# Shaping a helical minibinder against IalB

The starting design is a 70-residue minibinder that lays two helices against invasion protein IalB from Rhodobacterales.

Target sequence: MKLIIGSLFALIAGPAWADGYWEYGSWRVDVQEVDTGEDLRRTCSAVTGGDGSPSVQVSMSNGDAGPPDYFPTVLISEHAPRGHGTVLQDGQAAYIRFDNEESMDGAVSGFFDEEGFANAEIAFDHPLSQWVLRAMRLNGQFDVVVEGNVFMYVYLDGFTASYLKMAEECGFSGAGVID

Starting binder: MTVREEYHQVKREYERKSKKYIEVFNAYAENRTDETRKALLKWQKIHAAIRRKYPRAILKYARDNARKNQ

Structure prediction before any mutation:
């Protein structure tokens, strides 16, 4: 069996890419395992966003500290086709805004990947990601606002089920987010 | 430098920068000023850059080990 190693760096594709795949509402969950020969790296991702760009991804790998010591990353990302730029630009001011009016500032990073495609992201890493994840549990949607304009709408139906599935498959608990 | 050594170097850098980001966040959470907010946003980008490198290092190391076992 050939090991397909591309999916750790890309948006989750269907079962052909994963060691496990589930769908919950607007969200999908993927599990990938990579044997480095030294350790077994298991990564769980929950993703929303139509064709994968723009998207929101929540991810956690085993082998590292998990909740409550380290919460999954929440990543907002955009990937442009060859020869095109992203809408998000490096250095732009951004925030996420939940339907309960709470918000959190984020910084836009723009970069080119190794294949020469333009990418952009806003990353919420531990410990800030815990706040973002709790807000995602409590709300039905959030907006991503960049330079005063709505860049995308993010729907949270299925988020809680997806997060609990990640926790189950990667051996951490919902404590600190779902409780 | 070997692929294994590169993997462990990237892993150590990721861990070190994650620790620094936690310190920057804690400073912001303790005292929310323009200065601590700016530091938080700066370190969001710095930490994200190393986080992007880490999965690539994992895959390179896995590929290298698979080649050695042929």
């Amino acid at each position: 069996m050939k090991l397909i190693i591309g999916s750790l760096f890309a948006l989750i594709a269907g079962p052909a890419w994963a060691d496990g795949y589930w769908e919950y509402g607007s969200w999908r969950v993927d599990v990938q395992e990579v044997d480095t020969g030294e350790d077994l790296r298991r990564t769980c991702s929950a993703v929303t966003g139509g064709d994968g760009s723009p998207s929101v991804q929540v991810s956690m790998s085993n082998g590292d500290a998990g909740p409550p010591d380290y919460f999954p990353t929440v990543l907002i990302s955009e990937h442009a086709p060859r020869g095109h730029g992203t809408v998000l630009q490096d250095g732009q001011a951004a925030y996420i805004r939940f339907d309960n009016e709470e918000s959190m500032d984020g910084a836009v990073s723009g970069f080119f990947d190794e294949e020469g495609f333009a990418n952009a992201e806003i990353a919420f890493d531990h410990p800030l990601s815990q706040w973002v994840l709790r807000a995602m549990r409590l709300n039905g949607q959030f907006d991503v606002v960049v330079e005063g304009n709505v860049f995308m709408y993010v729907y949270l139906d299925g988020f809680t089920a997806s997060y609990l599935k990640m926790a189950e498959e990667c051996g951490f608990s919902g404590a600190g987010v779902i409780d | 430098m070997t692929v294994r050594e590169e993997y462990h170097q990237v892993k150590r850098e990721y861990e070190r920068k994650s620790k620094k980001y936690i310190e920057v966040f804690n400073a912001y959470a303790e005292n929310r000023t323009d200065e601590t907010r700016k530091a938080l946003l700066k370190w969001q980008k710095i930490h994200a850059a190393i986080r992007r490198k880490y999965p690539r290092a994992i895959l390179k190391y896995a590929r290298d080990n698979a080649r050695k076992n042929q």

Helix 1 covers the target's His126, Pro127 and Leu128. Helix 2 runs across strands and loops, pairing arginines and a lysine with acidic target residues. Every verdict on binding here comes from a prediction of the interface, so structures and outcomes alike are computed rather than measured.

Each step mutates the parent sequence, the best design so far.

## Step 1: Phe25Leu and Arg37Glu

Problem: The binder's Phe25 rests on target Pro127 and Leu128, and its Arg37 forms a salt bridge with target Asp105. What do leucine and glutamate do here?

Solution: The modelled interface deteriorates sharply. The binder shifts, Leu25 meets target His126 and Pro127, and Glu37 has no lasting partner. Repulsion from Asp105 and loss of the ring may both contribute.

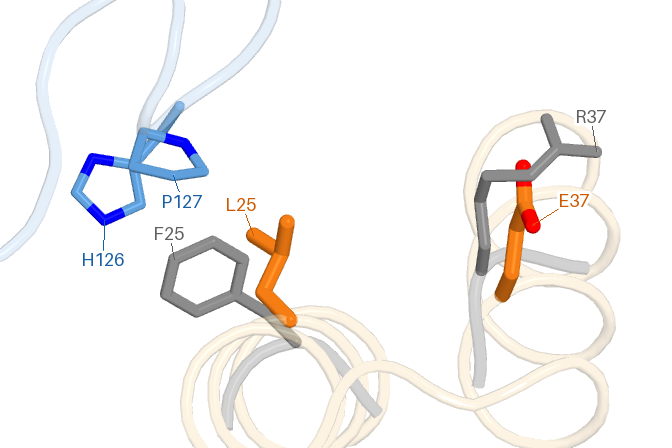
Phe25Leu and Arg37Glu, with the old binder overlaid on the new pose, old side chains gray, new ones orange, and target His126 and Pro127 blue. These views use one predicted model apiece and draw its polar contacts as dashes; the text goes by what most predictions agree on, which may be fewer bonds.

## Step 2: Ile58Leu and Leu59Val

Problem: Both binder residues lie against target Val34, and Ile58 also meets target Arg41. Can similar hydrophobic residues stand in?

Solution: The pair is predicted to be harmful. Neither replacement keeps a steady contact, suggesting that shape and reach matter alongside hydrophobicity.

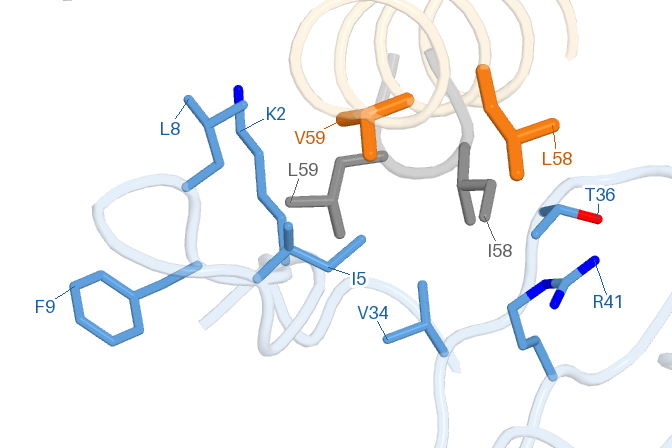
Ile58Leu and Leu59Val near target Val34, Thr36 and Arg41.

## Step 3: Lys45Gln and Ala57Leu

Problem: Binder Lys45 pairs with target Asp90 and lies across target Ala107 and Ser109, while Ala57 has no regular partner. What follows from glutamine and leucine?

Solution: The mutations are predicted to be very harmful. Gln45 hydrogen-bonds to target Asp90 and the Val108 backbone, and Leu57 stays unengaged. The lost charge pair is the likelier cause.

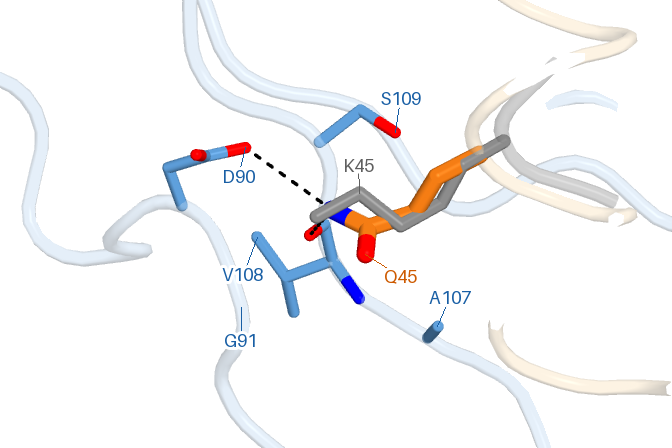
Lys45Gln with target Asp90, Ala107, Val108 and Ser109.

## Step 4: Phe25Asp and Tyr54Trp

Problem: Binder Phe25 covers target Pro127 and Leu128, while Tyr54 grazes target Arg41 and Asp64. How do an acid and a larger ring fare?

Solution: The modelled interface deteriorates badly. In a shifted pose, Asp25 keeps only Pro127, and Trp54 merely brushes Arg41. A charge probably suits the nonpolar proline and leucine patch poorly.

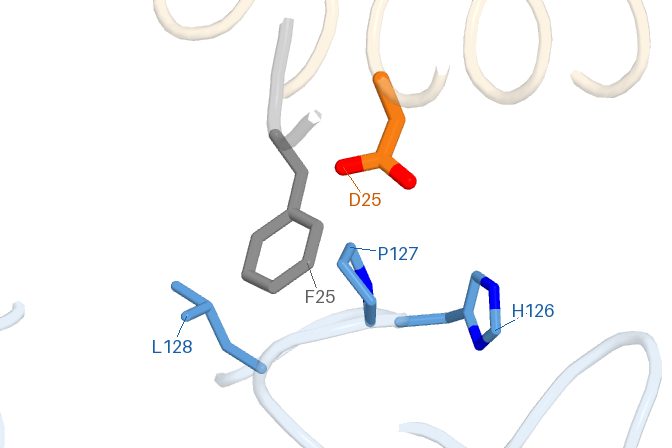
Phe25Asp beside target His126, Pro127 and Leu128.

## Step 5: Arg51Ile and Tyr61Asp

Problem: Binder Arg51 touches target Thr73 and bridges target Glu121 and Asp125, while Tyr61 contacts target Thr36 and Glu38. What happens with isoleucine and aspartate?

Solution: A large deterioration is predicted. The binder moves, Ile51 scarcely reaches Asp125, and Asp61 holds nothing. Losing two salt bridges plausibly explains much of this.

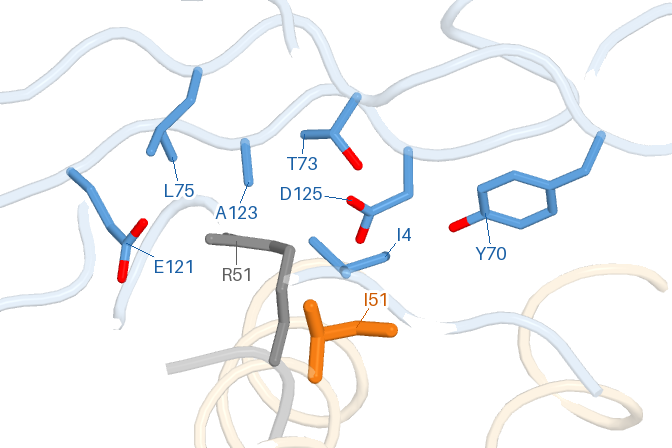
Arg51Ile with target Thr73, Glu121 and Asp125.

## Step 6: Leu41Glu and Arg51Lys

Problem: Binder Leu41 sits on target Asp105, Gly106 and Ala107, and Arg51 spans target Glu121 and Asp125. Will glutamate and lysine serve?

Solution: Together they are predicted to be strongly harmful. Glu41 leaves the strand, perhaps repelled by Asp105. Lys51 bonds to target Thr73 and Asp125 but loses Glu121, probably because one amine spans less than arginine's broad tip.

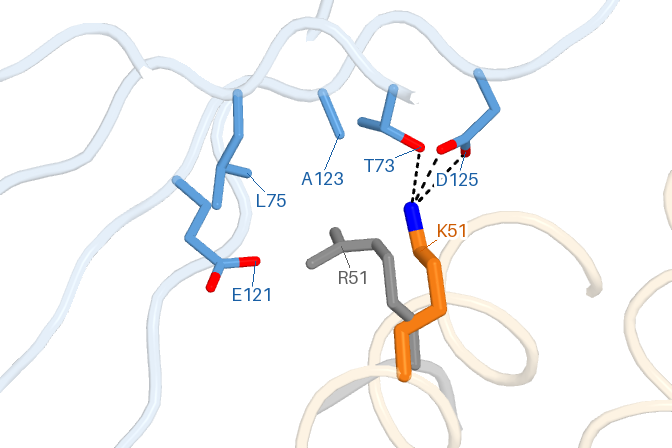
Arg51Lys among target Thr73, Glu121 and Asp125.

## Step 7: Ala57Met and Leu59Pro

Problem: In binder helix 2, Ala57 has no steady contact and Leu59 leans on target Val34. What do methionine and proline bring?

Solution: The modelled interface deteriorates greatly. Met57 finds no partner, and Pro59 only skims target Ile4. Proline lacks a backbone hydrogen-bond donor, so it may also disturb the helix.

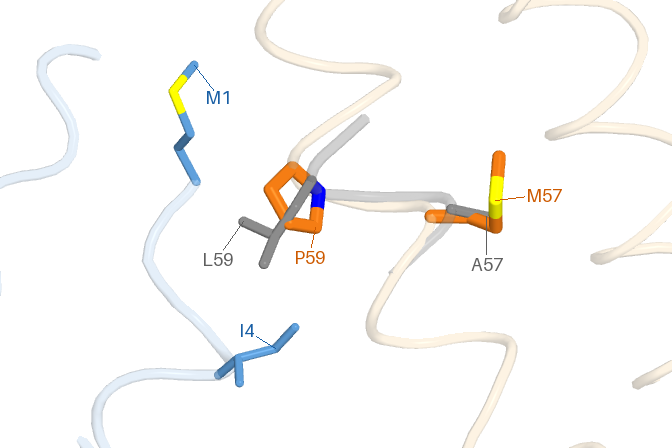
Ala57Met and Leu59Pro near target Met1 and Ile4, with the old binder overlaid on the new pose.

## Step 8: Arg37Ser and Tyr61Arg

Problem: Binder Arg37 pairs with target Asp105, and Tyr61 lies on target Thr36 and Glu38. How do serine and arginine compare?

Solution: They are predicted to be harmless, with no gain, so the parent sequence stays. Ser37 hydrogen-bonds to Asp105, while Arg61 is unengaged. A shift brings binder Tyr28 onto target Met104 and Asp105, possibly compensating.

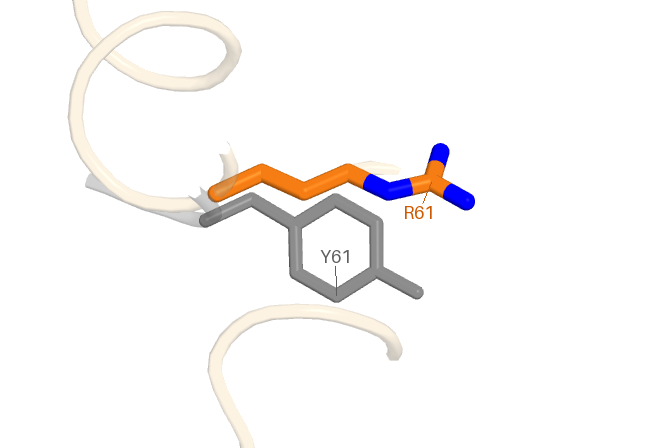
Tyr61Arg, with the old binder overlaid on the new pose and no target residue near enough to draw.

## Step 9: Ala48Thr and Asn65Leu

Problem: Binder Ala48 lightly touches target Glu121, Ala123 and Asp125. Asn65 meets target Thr36 and Gly37, hydrogen-bonding to the Thr36 backbone. What comes of threonine and leucine?

Solution: The predicted effect is severely harmful. No reliable pose emerges, so contacts cannot explain it. Crowding at binder position 48 is one possibility.

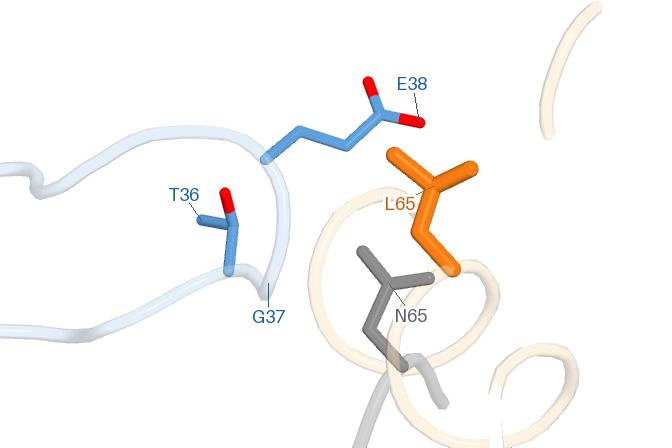
Asn65Leu with target Thr36, Gly37 and Glu38.

## Step 10: Arg52Gln and Ala62Leu

Problem: Binder Arg52 lies on target Phe111 and pairs with target Glu121, while Ala62 grazes target Val34 through Thr36. What if they become glutamine and leucine?

Solution: The modelled interface deteriorates steeply. The pose shifts, and Gln52 keeps Phe111 but offers Glu121 only a hydrogen bond. Leu62 just brushes Thr36. The missing charge may be responsible, though the added bulk could contribute.

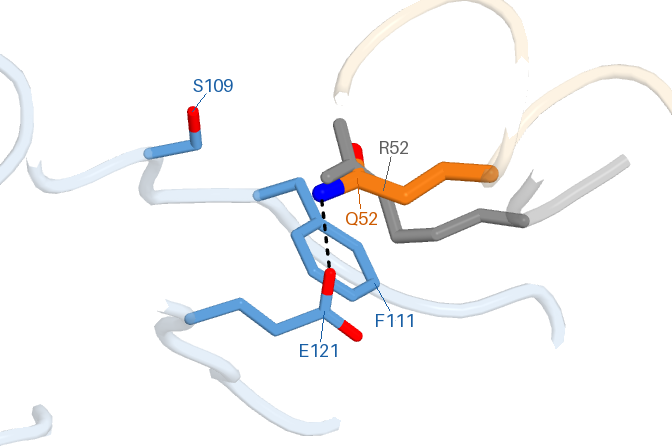
Arg52Gln beside target Ser109, Phe111 and Glu121.

## Step 11: Phe25Ile and Arg56Ile

Problem: Binder Phe25 covers target Pro127 and Leu128, and Arg56 forms a salt bridge with target Glu114. How do two isoleucines perform?

Solution: They are predicted to be highly harmful. The binder shifts, though Ile25 keeps both partners and adds target Asp125. Ile56 touches Glu114 without a salt bridge. Either the flat ring or the charge could be what is missed.

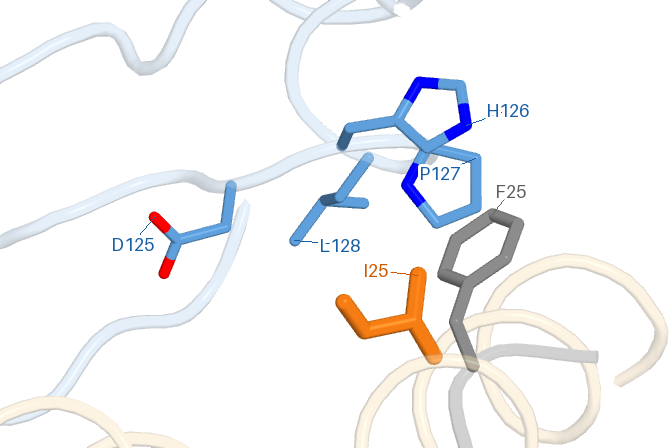
Phe25Ile against target Asp125 through Leu128.

## Step 12: Tyr61Gln and Asn65Glu

Problem: Binder Tyr61 and Asn65 hold the target loop from Thr36 to Glu38. What do glutamine and glutamate change?

Solution: The modelled interface holds about level, and the parent sequence stays. Both residues release the loop, while the binder moves and its Tyr28 reaches target Met104 and Asp105. As in step 8, this may offset the loss.

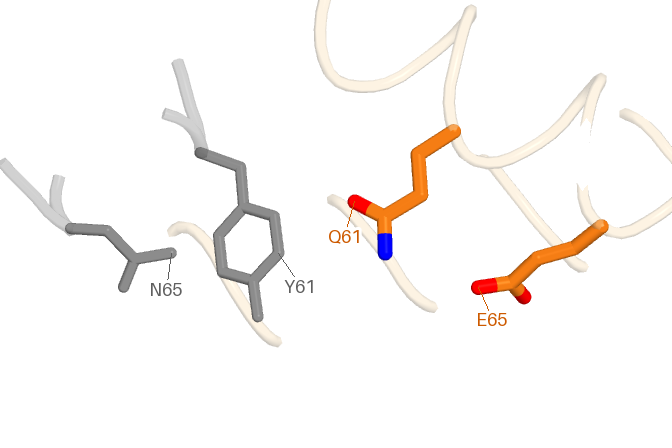
Tyr61Gln and Asn65Glu, with the old binder overlaid on the new pose and no target residue within drawing range.

## Step 13: Tyr21Phe and Asn65His

Problem: Binder Tyr21 lies along target Asp125, His126 and Pro127, and Asn65 meets target Thr36 and Gly37. What follows from phenylalanine and histidine?

Solution: The modelled interface improves, and both mutations enter the parent sequence. Phe21 keeps the same partners, while His65 loses the backbone hydrogen bond but extends its packing to target Asp35. Elsewhere, binder Ser18 settles on target Tyr70, and binder Gln44 loses its bond to target Ala107. Histidine's wider coverage may help, though neither mutation is isolated.

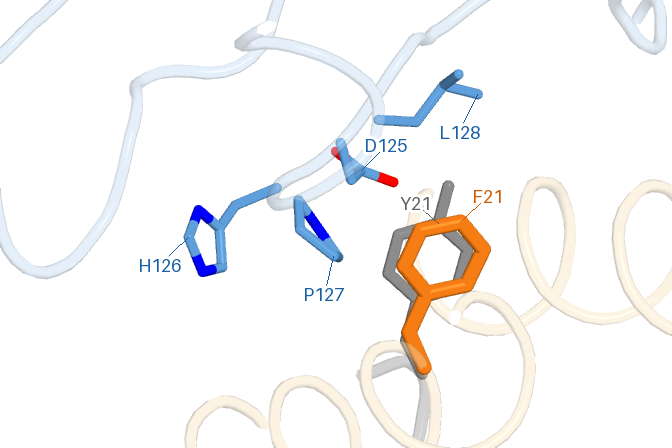
Tyr21Phe along target Asp125 through Leu128.

## Step 14: Gln44Met and Tyr61Leu

Problem: Binder Gln44 now only skims the target around Gly106, Ala107 and Phe124. Tyr61 touches target Thr36 and hydrogen-bonds to target Glu38. How do two nonpolar replacements fare?

Solution: The pair is predicted to be helpful and joins the parent sequence. Met44 nestles against Gly106, Ala107 and Phe124, while Leu61 keeps only Thr36. Flexible methionine plausibly fits this nonpolar patch better than an amide, although the credit may be shared.

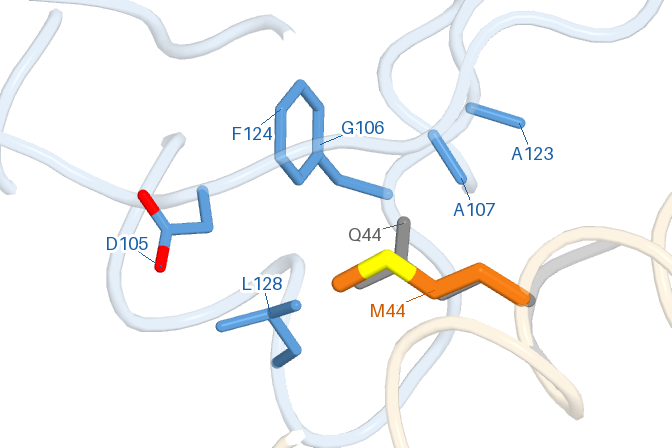
Gln44Met with target Gly106, Ala107 and Phe124.

## Step 15: Phe21Tyr and His47Phe

Problem: Binder Phe21 covers target Asp125 through Pro127, and His47 hydrogen-bonds to Asp125. What if the first regains its hydroxyl and the second becomes phenylalanine?

Solution: The changes are predicted to be harmless, but are not kept. Tyr21 has the same partners, and Phe47 touches Asp125 without the hydrogen bond. Either ring seems acceptable at position 21, hinting that His65 matters more in step 13.

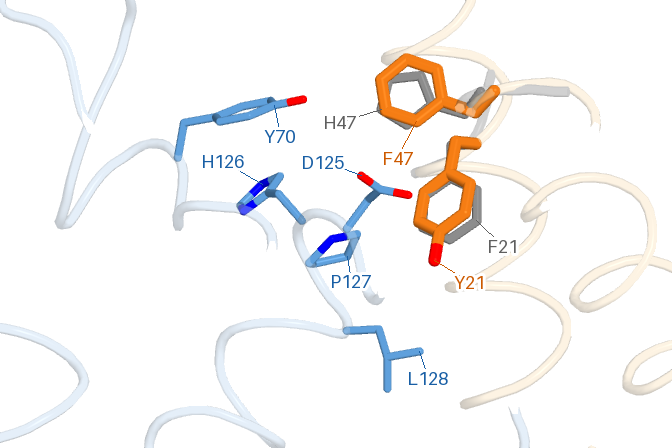
Phe21Tyr and His47Phe near target Tyr70 and Asp125 through Leu128.

## Step 16: Tyr28Trp and His47Phe

Problem: Binder Tyr28 has no steady partner, while His47 bonds to target Asp125. What do larger rings do?

Solution: Little changes in the prediction, and the parent sequence stands. Trp28 reaches target Met104 and Phe47 rests on Asp125, so an added contact need not bring a net gain.

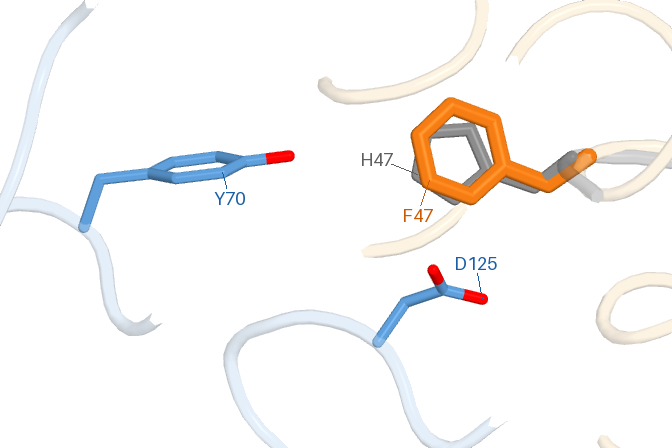
His47Phe beside target Tyr70 and Asp125.

## Step 17: Ser18Gln and His47Phe

Problem: Binder Ser18 hydrogen-bonds to target Tyr70, as His47 does to target Asp125. How do glutamine and phenylalanine compare?

Solution: The modelled interface is about as good as before, and neither mutation is adopted. Gln18 preserves the bond and packing with Tyr70, and Phe47 stays against Asp125. Both polar side chains apparently do the same job at position 18.

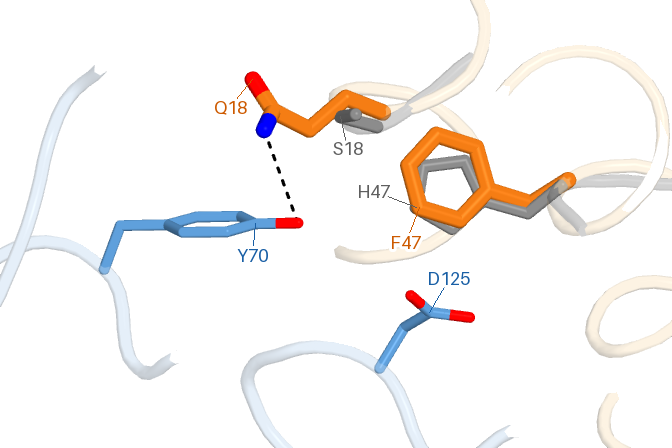
Ser18Gln and His47Phe with target Tyr70 and Asp125.

## Step 18: Gln9Leu and His47Phe

Problem: Binder Gln9 makes no lasting contact, and His47 bonds to target Asp125. What if both become hydrophobic?

Solution: The pair is predicted to be harmless, leaving the parent sequence in place. Leu9 stays unengaged, and Phe47 lies on Asp125. Across four pairings, histidine's hydrogen bond looks dispensable.

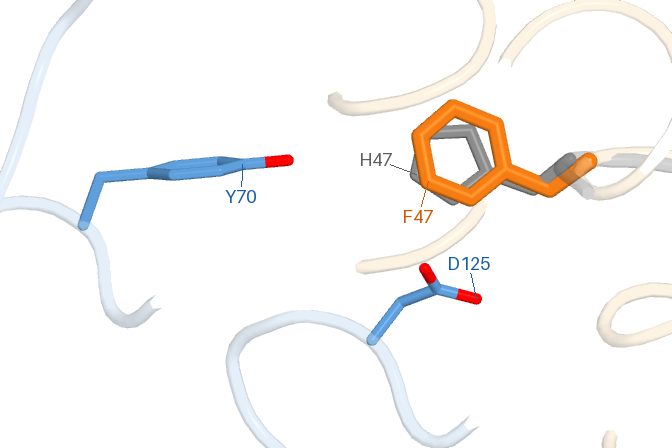
His47Phe near target Tyr70 and Asp125.

## What IalB wants from a binder

The best design comes from step 14 and carries Tyr21Phe, Gln44Met, Tyr61Leu and Asn65His. Its interface is confidently modelled and predicted to be far better than the starting one.

Final binder: MTVREEYHQVKREYERKSKKFIEVFNAYAENRTDETRKALLKWMKIHAAIRRKYPRAILKLARDHARKNQ

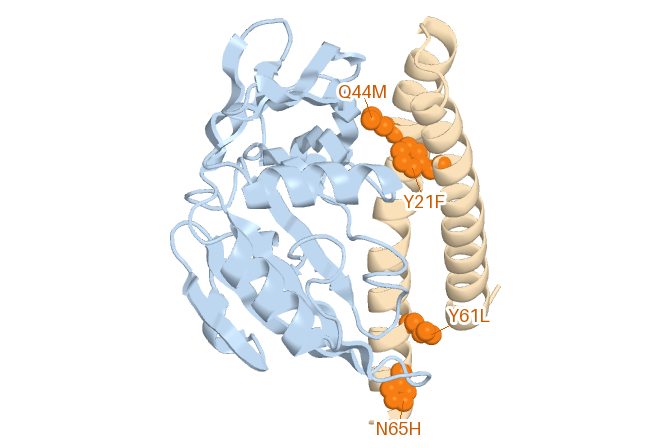
The final complex, with the target pale blue, the binder pale orange and side chains that differ from the start as orange spheres.

Because the mutations come in pairs, each position's role is an inference. The predictions favor positive charge along binder helix 2: Lys45 facing target Asp90, Arg51 spanning target Glu121 and Asp125, and Arg52 also meeting Glu121.

They also favor nonpolar packing nearby, with binder Leu41 and Met44 around target Gly106, and binder Phe25 and an aromatic residue at position 21 around target Pro127. Toward the binder's end, they favor retaining Ile58 and Leu59, with Leu61 and His65 against target Thr36. Binder positions 9, 18, 28 and 47 tolerate the replacements tried.

The predictions argue against removing the central positive charges, placing acids opposite target Asp105, giving up the ring at binder position 25, or putting proline into helix 2.